# Side-chain changes in a minibinder against a SnoaL-like protein

The target is a SnoaL-like domain-containing protein from Gammaproteobacteria. Its site combines a largely hydrophobic stretch of helix and loop near the end of the sequence with a more polar patch of helix, strand and loop.

Target sequence: MTIEKAREEGDLSLENGEYEPILLKIREFYRELTTEGLAELGEIYHQDIHFIDPASSHHGLSALHRYFSHSLENLSYCRFDISDIHTFRGGATMFWTMHYAHPSLKRNAPLTLAGCSHLLFADNKVIYHRDYYDMGAMLYQHVPLLGSLINYLKSRLKT

The starting design is a helical minibinder of 76 residues: PSPAERRELRRRIRLARRLIRRVERQMDRLRAQAVAQGDDAEEYASEGGGFLMHIYRHMRQLLQAILAELQRFLAQ

Co-folded model of the target and the binder:
Amino acid sequence: MTIEKAREEGDLSLENGEYEPILLKIREFYRELTTEGLAELGEIYHQDIHFIDPASSHHGLSALHRYFSHSLENLSYCRFDISDIHTFRGGATMFWTMHYAHPSLKRNAPLTLAGCSHLLFADNKVIYHRDYYDMGAMLYQHVPLLGSLINYLKSRLKT
Amino acid sequence: PSPAERRELRRRIRLARRLIRRVERQMDRLRAQAVAQGDDAEEYASEGGGFLMHIYRHMRQLLQAILAELQRFLAQ
Repeated sequence: MTIEKAREEGDLSLENGEYEPILLKIREFYRELTTEGLAELGEIYHQDIHFIDPASSHHGLSALHRYFSHSLENLSYCRFDISDIHTFRGGATMFWTMHYAHPSLKRNAPLTLAGCSHLLFADNKVIYHRDYYDMGAMLYQHVPLLGSLINYLKSRLKT
Repeated sequence: PSPAERRELRRRIRLARRLIRRVERQMDRLRAQAVAQGDDAEEYASEGGGFLMHIYRHMRQLLQAILAELQRFLAQ
């Protein structure tokens, strides 16, 4: 079976939008992520959700709800521009840019973070969600002169 | 280390300490805001909190490791 032949004979469930309903909910949920919107969390995420990002890991809908609630605390806004979604059997990958601001960070200046997510679906909900983004870039963005300290240490180790 | 190298290390140690205090103050603000909204302060202090709190914990951990290494260099 060639890839071309599989496409012709209908791996059509992937091409016909099998996951389109849950993906539409995800796009709407993340378009403007607010504390009020967390009432919809159970419409997107499975009770047994395993949610992972570079900073932490959370299991179960209650733990995820607490994490999102705390994450949105005191943000001026939080939204995700999802640029690409690529589906496969049992899941999807999506690429995004997070736009946020916090009054205590750079005088509430707009901040961004680019990343991607690996999703697995069960019962028409997300049961596995793993974010990938550059944690180092996040740290440098929030700690002025951190790069200077790291570069100094690197220079001492080379000599 | 030479006297010039020791002077540079002391400057870097002071910077690392200042950055640690800045990170800790921001963590205190996030924690205080959570308590004001009814969250448990002890939960927030250990492993809880949102995305920013988790990031700041990693920042503090990194800065503490940098400080320790700078202090080790100075002691040689």

The binder's first and third helices cover the hydrophobic stretch, including target Leu139, Val143, Leu149, Tyr152 and Leu153. The middle of the binder chain meets target Ala55, Tyr67, His70, Ser71, Glu73 and His102.

All structures and rankings here are computed predictions, not laboratory measurements. Each variant is built on and compared with the template, the best design so far, which is initially the starting design. Changes always refer to binder residues.

1. R12L with L62M ranks level with the template. In the binder's first helix, Leu12 keeps arginine's contacts with target Leu149 and Tyr152 but loses the hydrogen bond to Ser148. In the third helix, Met62 rests against target Leu139 and Leu146, where leucine only grazed Leu139. The loss and gain may cancel, or both may matter little.

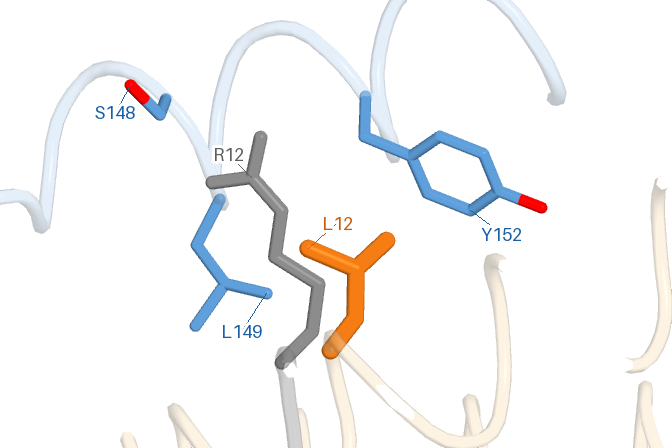
R12L beside target Ser148, Leu149 and Tyr152, with the old side chain in gray, the new one in orange and target residues in blue. The close-ups each come from a single predicted structure, whose polar contacts are dashed; a bond that most other predictions lack is treated as absent in the text.

2. Q37K and F51V together leave the ranking essentially unchanged. Binder Lys37 adds a salt bridge to target Glu73, which glutamine simply lay against. Binder Val51 retains phenylalanine's contacts with target Tyr67 and Ser71, including a backbone hydrogen bond to the latter. A large ring therefore seems dispensable at position 51.

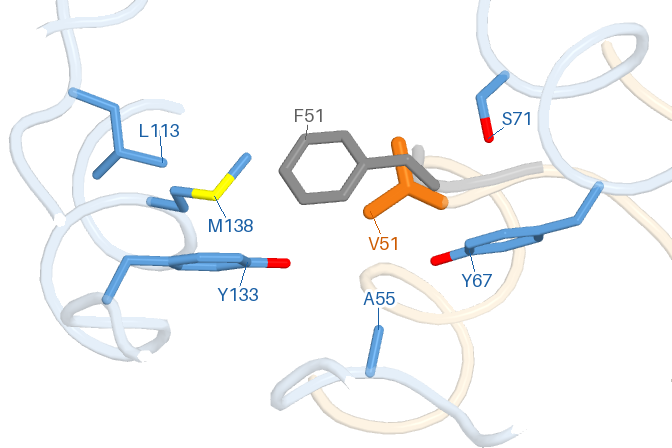
F51V among target Ala55, Tyr67, Ser71, Leu113, Tyr133 and Met138.

3. Combining F51M with F73L makes no clear difference. Binder Met51 stays against target Tyr67 and keeps the backbone bond to Ser71, while its flexible side chain reaches Tyr133 and Met138. Near the binder's end, Leu73 touches target Arg156 but gives up phenylalanine's contact with Leu153. Both positions remain hydrophobic, which may explain the tolerance.

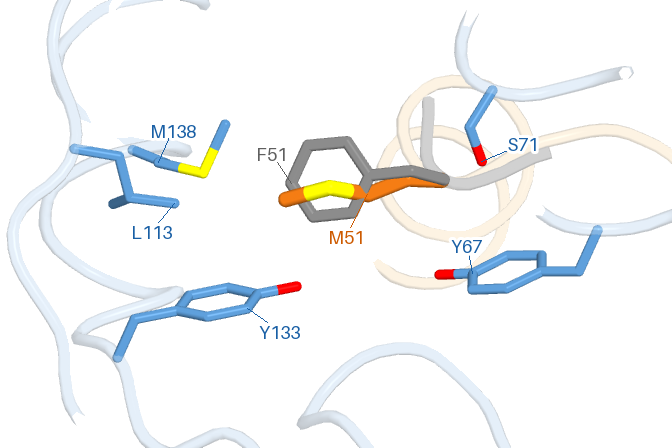
F51M with target Tyr67, Ser71, Leu113, Tyr133 and Met138.

4. E5D alone ranks alongside the template. Binder residue 5 lies at the edge of the interface, where either acidic side chain only brushes target Tyr152 and Arg156. Hydrogen bonds appear elsewhere, from binder Gln33 to target Ser104 and from binder Gln37 to target Asn74, without evident benefit.

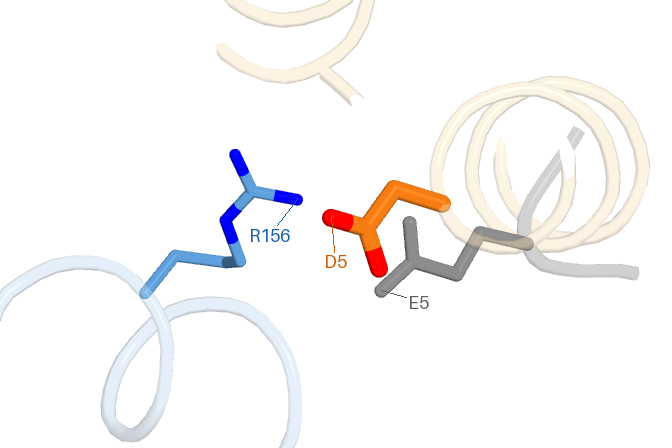
E5D near target Arg156.

5. With L19I and L70Y, the ranking holds steady. Binder residue 19 shifts its contact from target Val143 to Leu149. Binder Tyr70 keeps leucine's contact with target Leu153 but loses Tyr152, and other binder residues lose contacts with target Leu145 and Leu149. This hydrophobic surface appears to accept some rearrangement.

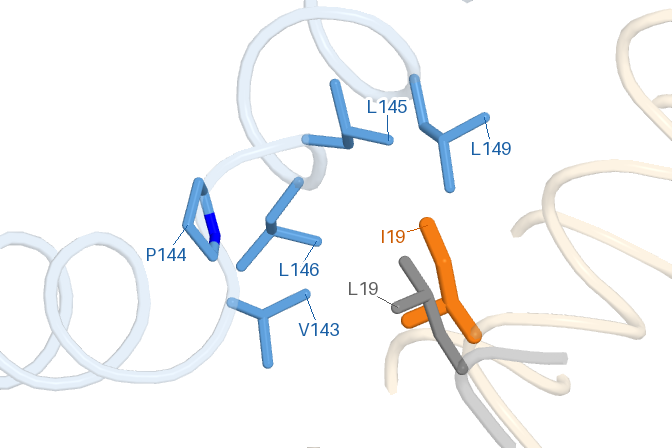
L19I beside target Val143, Pro144, Leu145, Leu146 and Leu149.

6. The variant carrying Q37N and F51M ranks neither higher nor lower. Binder Asn37 stays against target Glu73 and adds a hydrogen bond to it. Binder Met51 keeps target Tyr67 and the backbone bond to Ser71, and also meets Met98 and Met138. As in variant 2, an added polar link from position 37 brings no visible gain, perhaps because water competes for these groups.

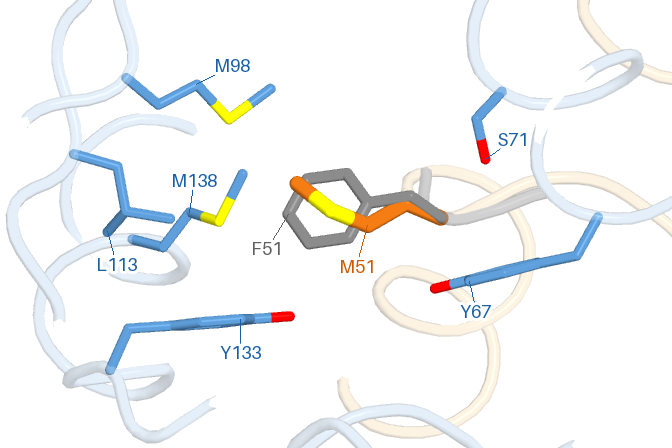
F51M among target Tyr67, Ser71, Met98, Leu113, Tyr133 and Met138.

7. R12M plus Q33R ranks on a par with the template. Binder Met12, like leucine before it, preserves contact with target Leu149 and Tyr152 without bonding to Ser148. Binder Arg33 lies against target Asn74 and Pro103, where glutamine made only glancing contacts with Glu73, Asn74 and His102. Together with variant 1, this suggests that the bond to target Ser148 is not essential.

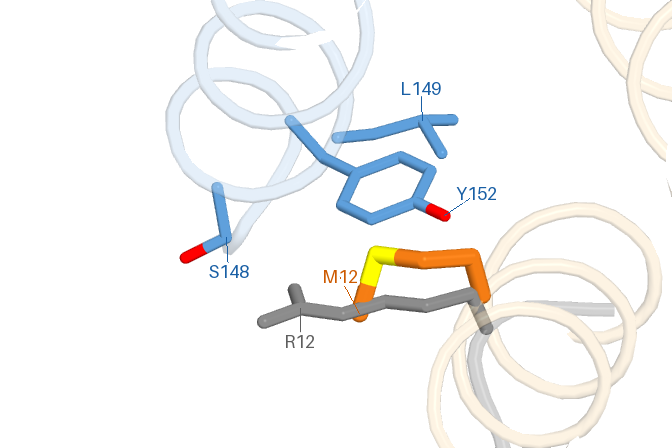
R12M next to target Ser148, Leu149 and Tyr152.

8. L52E ranks higher and becomes the template. In the binder's third helix, Leu52 merely rested against target His102, whereas Glu52 forms a hydrogen bond with it. Binder Gln33 and Gln37 also gain hydrogen bonds to target Glu73, and binder Asp39 no longer sits close to that residue's like charge. Because the change is made alone, the gain belongs to it. A carboxylate probably suits the polar histidine ring better than a hydrocarbon does, although the adjustments around target Glu73 may contribute.

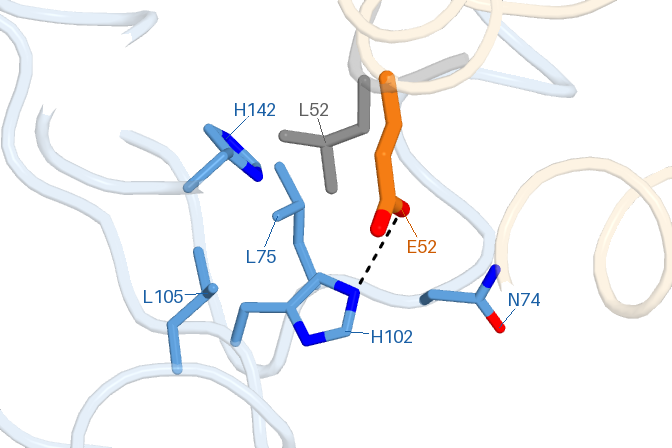
L52E with target Asn74, Leu75, His102, Leu105 and His142.

9. Adding R31I and F51M ranks the design higher, and both are carried forward. Binder residue 31 has no lasting contact with the target as either arginine or isoleucine. Binder Met51 keeps target Tyr67, Met138 and the backbone bond to Ser71, but drops the contacts with Ala55 and Tyr133 that phenylalanine makes in this template. Meanwhile, target His142 gains a contact from binder Glu52 and a hydrogen bond from binder Tyr56. Neither change is isolated, and earlier pairs containing F51M were neutral, so the source of the gain is unclear.

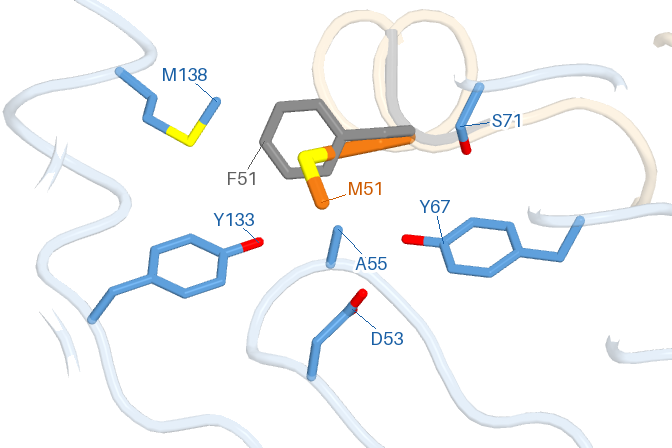
F51M among target Asp53, Ala55, Tyr67, Ser71, Tyr133 and Met138.

10. S46G paired with F73L does not appreciably move the ranking. Position 46, in the binder's second helix, has no stable target contact before or after, and binder Leu73 meets target Arg156 as phenylalanine did. A salt bridge appears between binder Glu43 and target Arg66, while some contacts with target Met138 and His142 disappear. The template is kept.

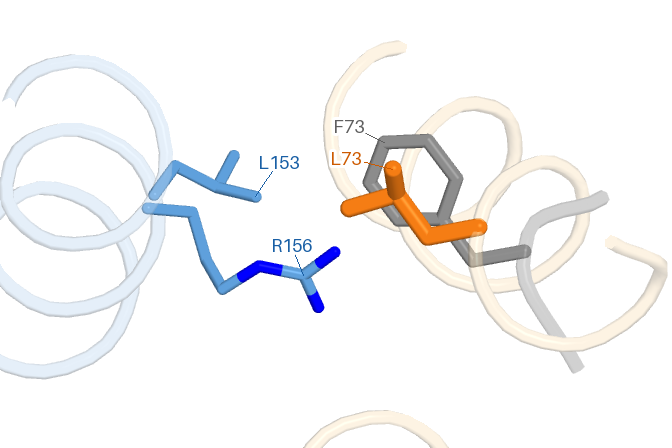
F73L beside target Leu153 and Arg156.

11. M59A with F73L ranks higher, making this variant the template. Binder Met59 pressed against target Leu139 and Val143, which the small Ala59 scarcely reaches, and binder Leu73 retains the contact with target Arg156. Although some contacts are lost elsewhere, binder Leu19, Val23 and Ile66 gain target Leu145, Val143 and Ile150, respectively. Less bulk at position 59 may let the surrounding helices settle onto the hydrophobic stretch. F73L was neutral in its earlier pairings, which points toward M59A without proving it responsible.

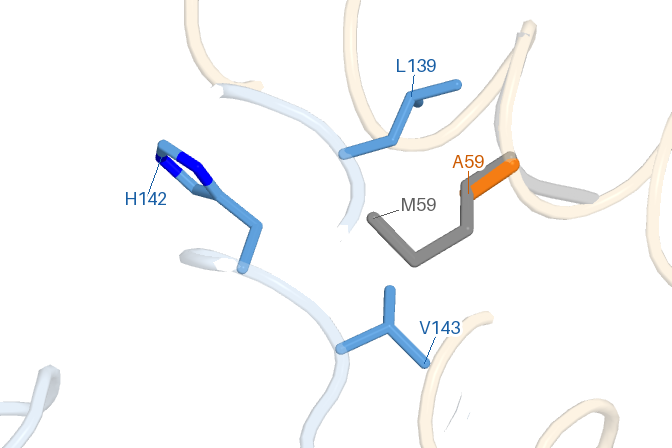
M59A facing target Leu139, His142 and Val143.

12. E8A and E52I together rank lower. Binder Ala8 still touches target Tyr152, as glutamate did. Binder Ile52, however, cannot make glutamate's hydrogen bond to target His102 and only skims that residue and His142. The bond from binder Gln33 to target Glu73 also goes. Position 52 is the likelier cause, since this result mirrors variant 8, but a cost from E8A cannot be excluded.

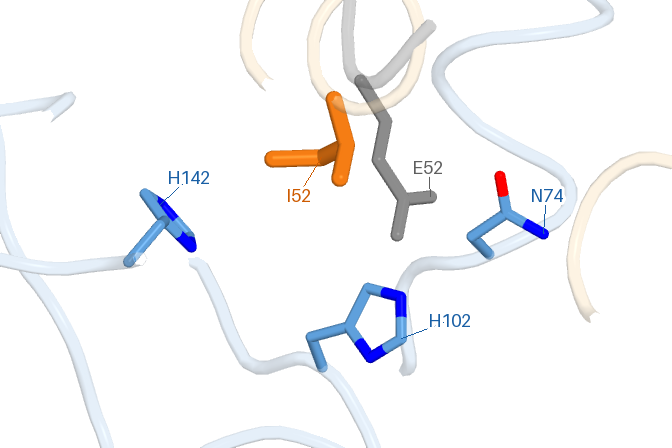
E52I near target Asn74, His102 and His142.

13. The pair A59W and L63Y ranks far lower than the template. Binder Trp59 reaches target Gly136, where alanine sat lightly by Leu139 and Val143, and binder Tyr63 keeps leucine's contact with target Leu146. Binder Leu19 and Val23 both lose target Val143. A plausible reading is that the bulky rings prop the first helix away from the target. That fits the result with alanine at position 59, though either change could be responsible.

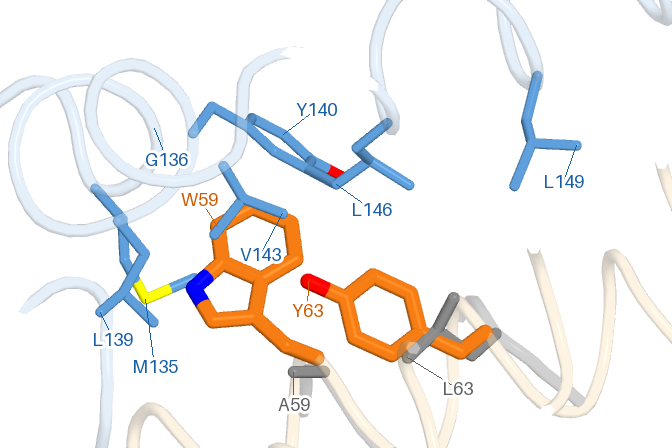
A59W and L63Y with target Met135, Gly136, Leu139, Tyr140, Val143, Leu146 and Leu149.

14. Y56L leaves the rank much as it was. Binder Tyr56 leans on target His142, whereas leucine finds no consistent partner. The ring's contact seems to matter little, unless gains elsewhere, such as binder Met51 meeting target Tyr133, compensate for it. The template keeps its tyrosine.

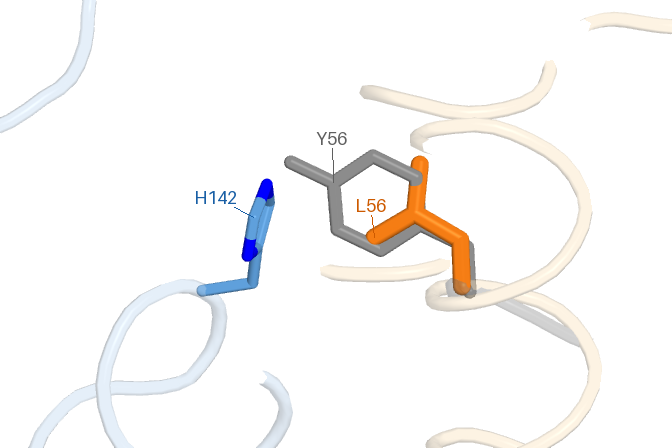
Y56L beside target His142.

15. I66V ranks even with the template. Binder Ile66 touches target Leu149, Ile150 and Leu153, and the shorter valine loses only Ile150. Both side chains are branched and hydrophobic, and covering the target's leucines appears to be enough here.

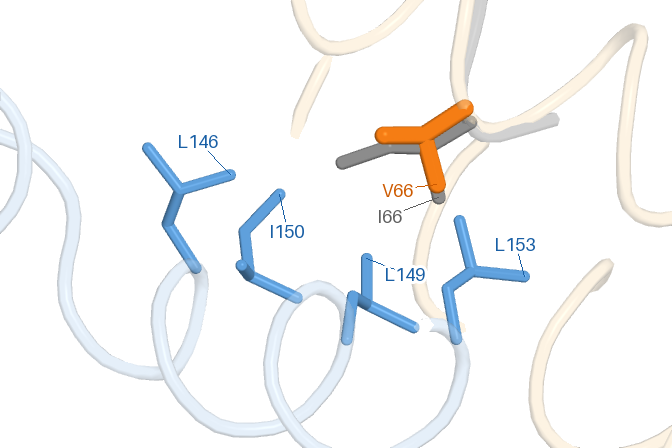
I66V among target Leu146, Leu149, Ile150 and Leu153.

16. With L19R and V23R, the design ranks far lower. Both binder arginines still touch target Val143, and Arg19 trades leucine's contact with target Leu145 for Pro144, bonding to its backbone. Farther away, binder Met51, Ile55 and Tyr56 lose target Tyr67, Leu139 and His142, respectively. Placing long, charged side chains together on a nonpolar loop probably costs them their contact with water and disturbs the third helix's fit. Their separate effects are unknown.

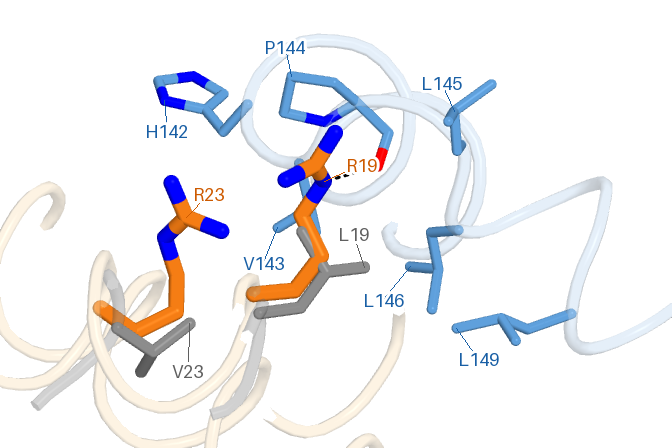
L19R and V23R with target His142, Val143, Pro144, Leu145, Leu146 and Leu149.

17. H58Q has little effect on the ranking. Like histidine, binder Gln58 bonds to the backbone of target Ala55 and lies against Met135, and it adds a bond to the backbone of target Pro54. Either side chain can donate a hydrogen bond, which may be the main requirement at this position.

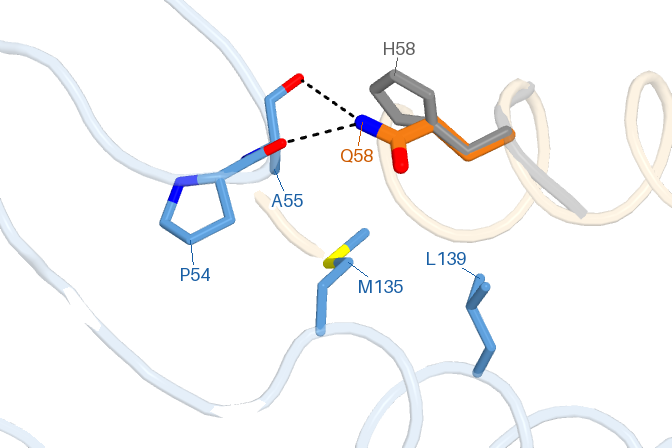
H58Q next to target Pro54, Ala55, Met135 and Leu139.

18. R22K combined with E47D ranks roughly equal to the template. Binder Arg22 only grazes target Pro144, and lysine makes no persistent contact. Neither acid at binder position 47 engages the target steadily. Both changes preserve charge outside the main interface, which is consistent with the neutral result.

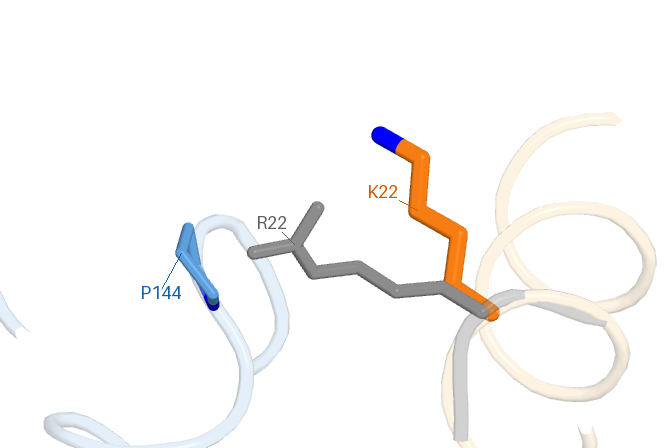
R22K near target Pro144.

The best design overall is variant 11, which carries R31I, F51M, L52E, M59A and F73L. It ranks far higher than the starting design, and its interface is predicted with confidence.

Final sequence: PSPAERRELRRRIRLARRLIRRVERQMDRLIAQAVAQGDDAEEYASEGGGMEMHIYRHARQLLQAILAELQRLLAQ

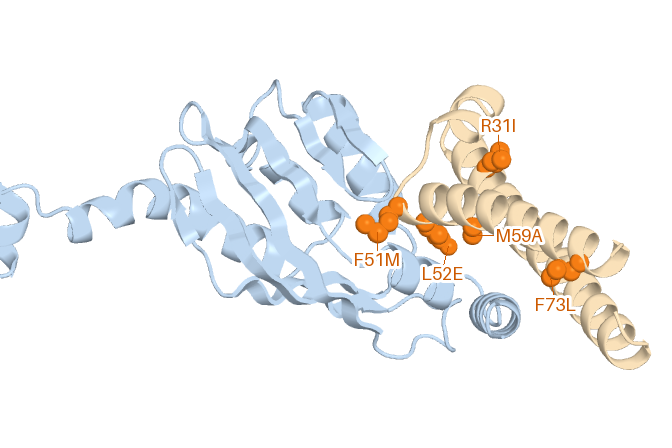
The whole final complex, with the target in pale blue, the binder in pale orange and side chains that differ from the start as orange spheres.

Against this target, the predictions favor a binder with a broad nonpolar face of moderately sized side chains. In the first helix, binder Leu15, Leu19 and Val23 cover target Val143, Leu145 and Leu149. In the third, binder Ile55, Leu62, Leu63, Ile66 and Leu70 follow the target's hydrophobic surface from Met138 to Leu153. Within that face, the preferred design has a small alanine at position 59. Binder position 51 meets target Tyr67 with any of the hydrophobic side chains tried, methionine being the one retained, and its backbone bond to target Ser71 persists through those changes.

At the polar patch, the predictions favor hydrogen-bonding partners. The clearest case is glutamate at binder position 52, facing target His102. Histidine or glutamine serves at binder position 58, against the backbone of target Ala55, while binder Gln33 bonds to target Glu73 and Asn74, and binder Asp39 to target His70. Conservative changes at peripheral binder positions 5, 22 and 47 make little difference.

The features to avoid, each inferred from a paired change, are a nonpolar residue at binder position 52, large aromatic rings together at 59 and 63, and arginines together at 19 and 23.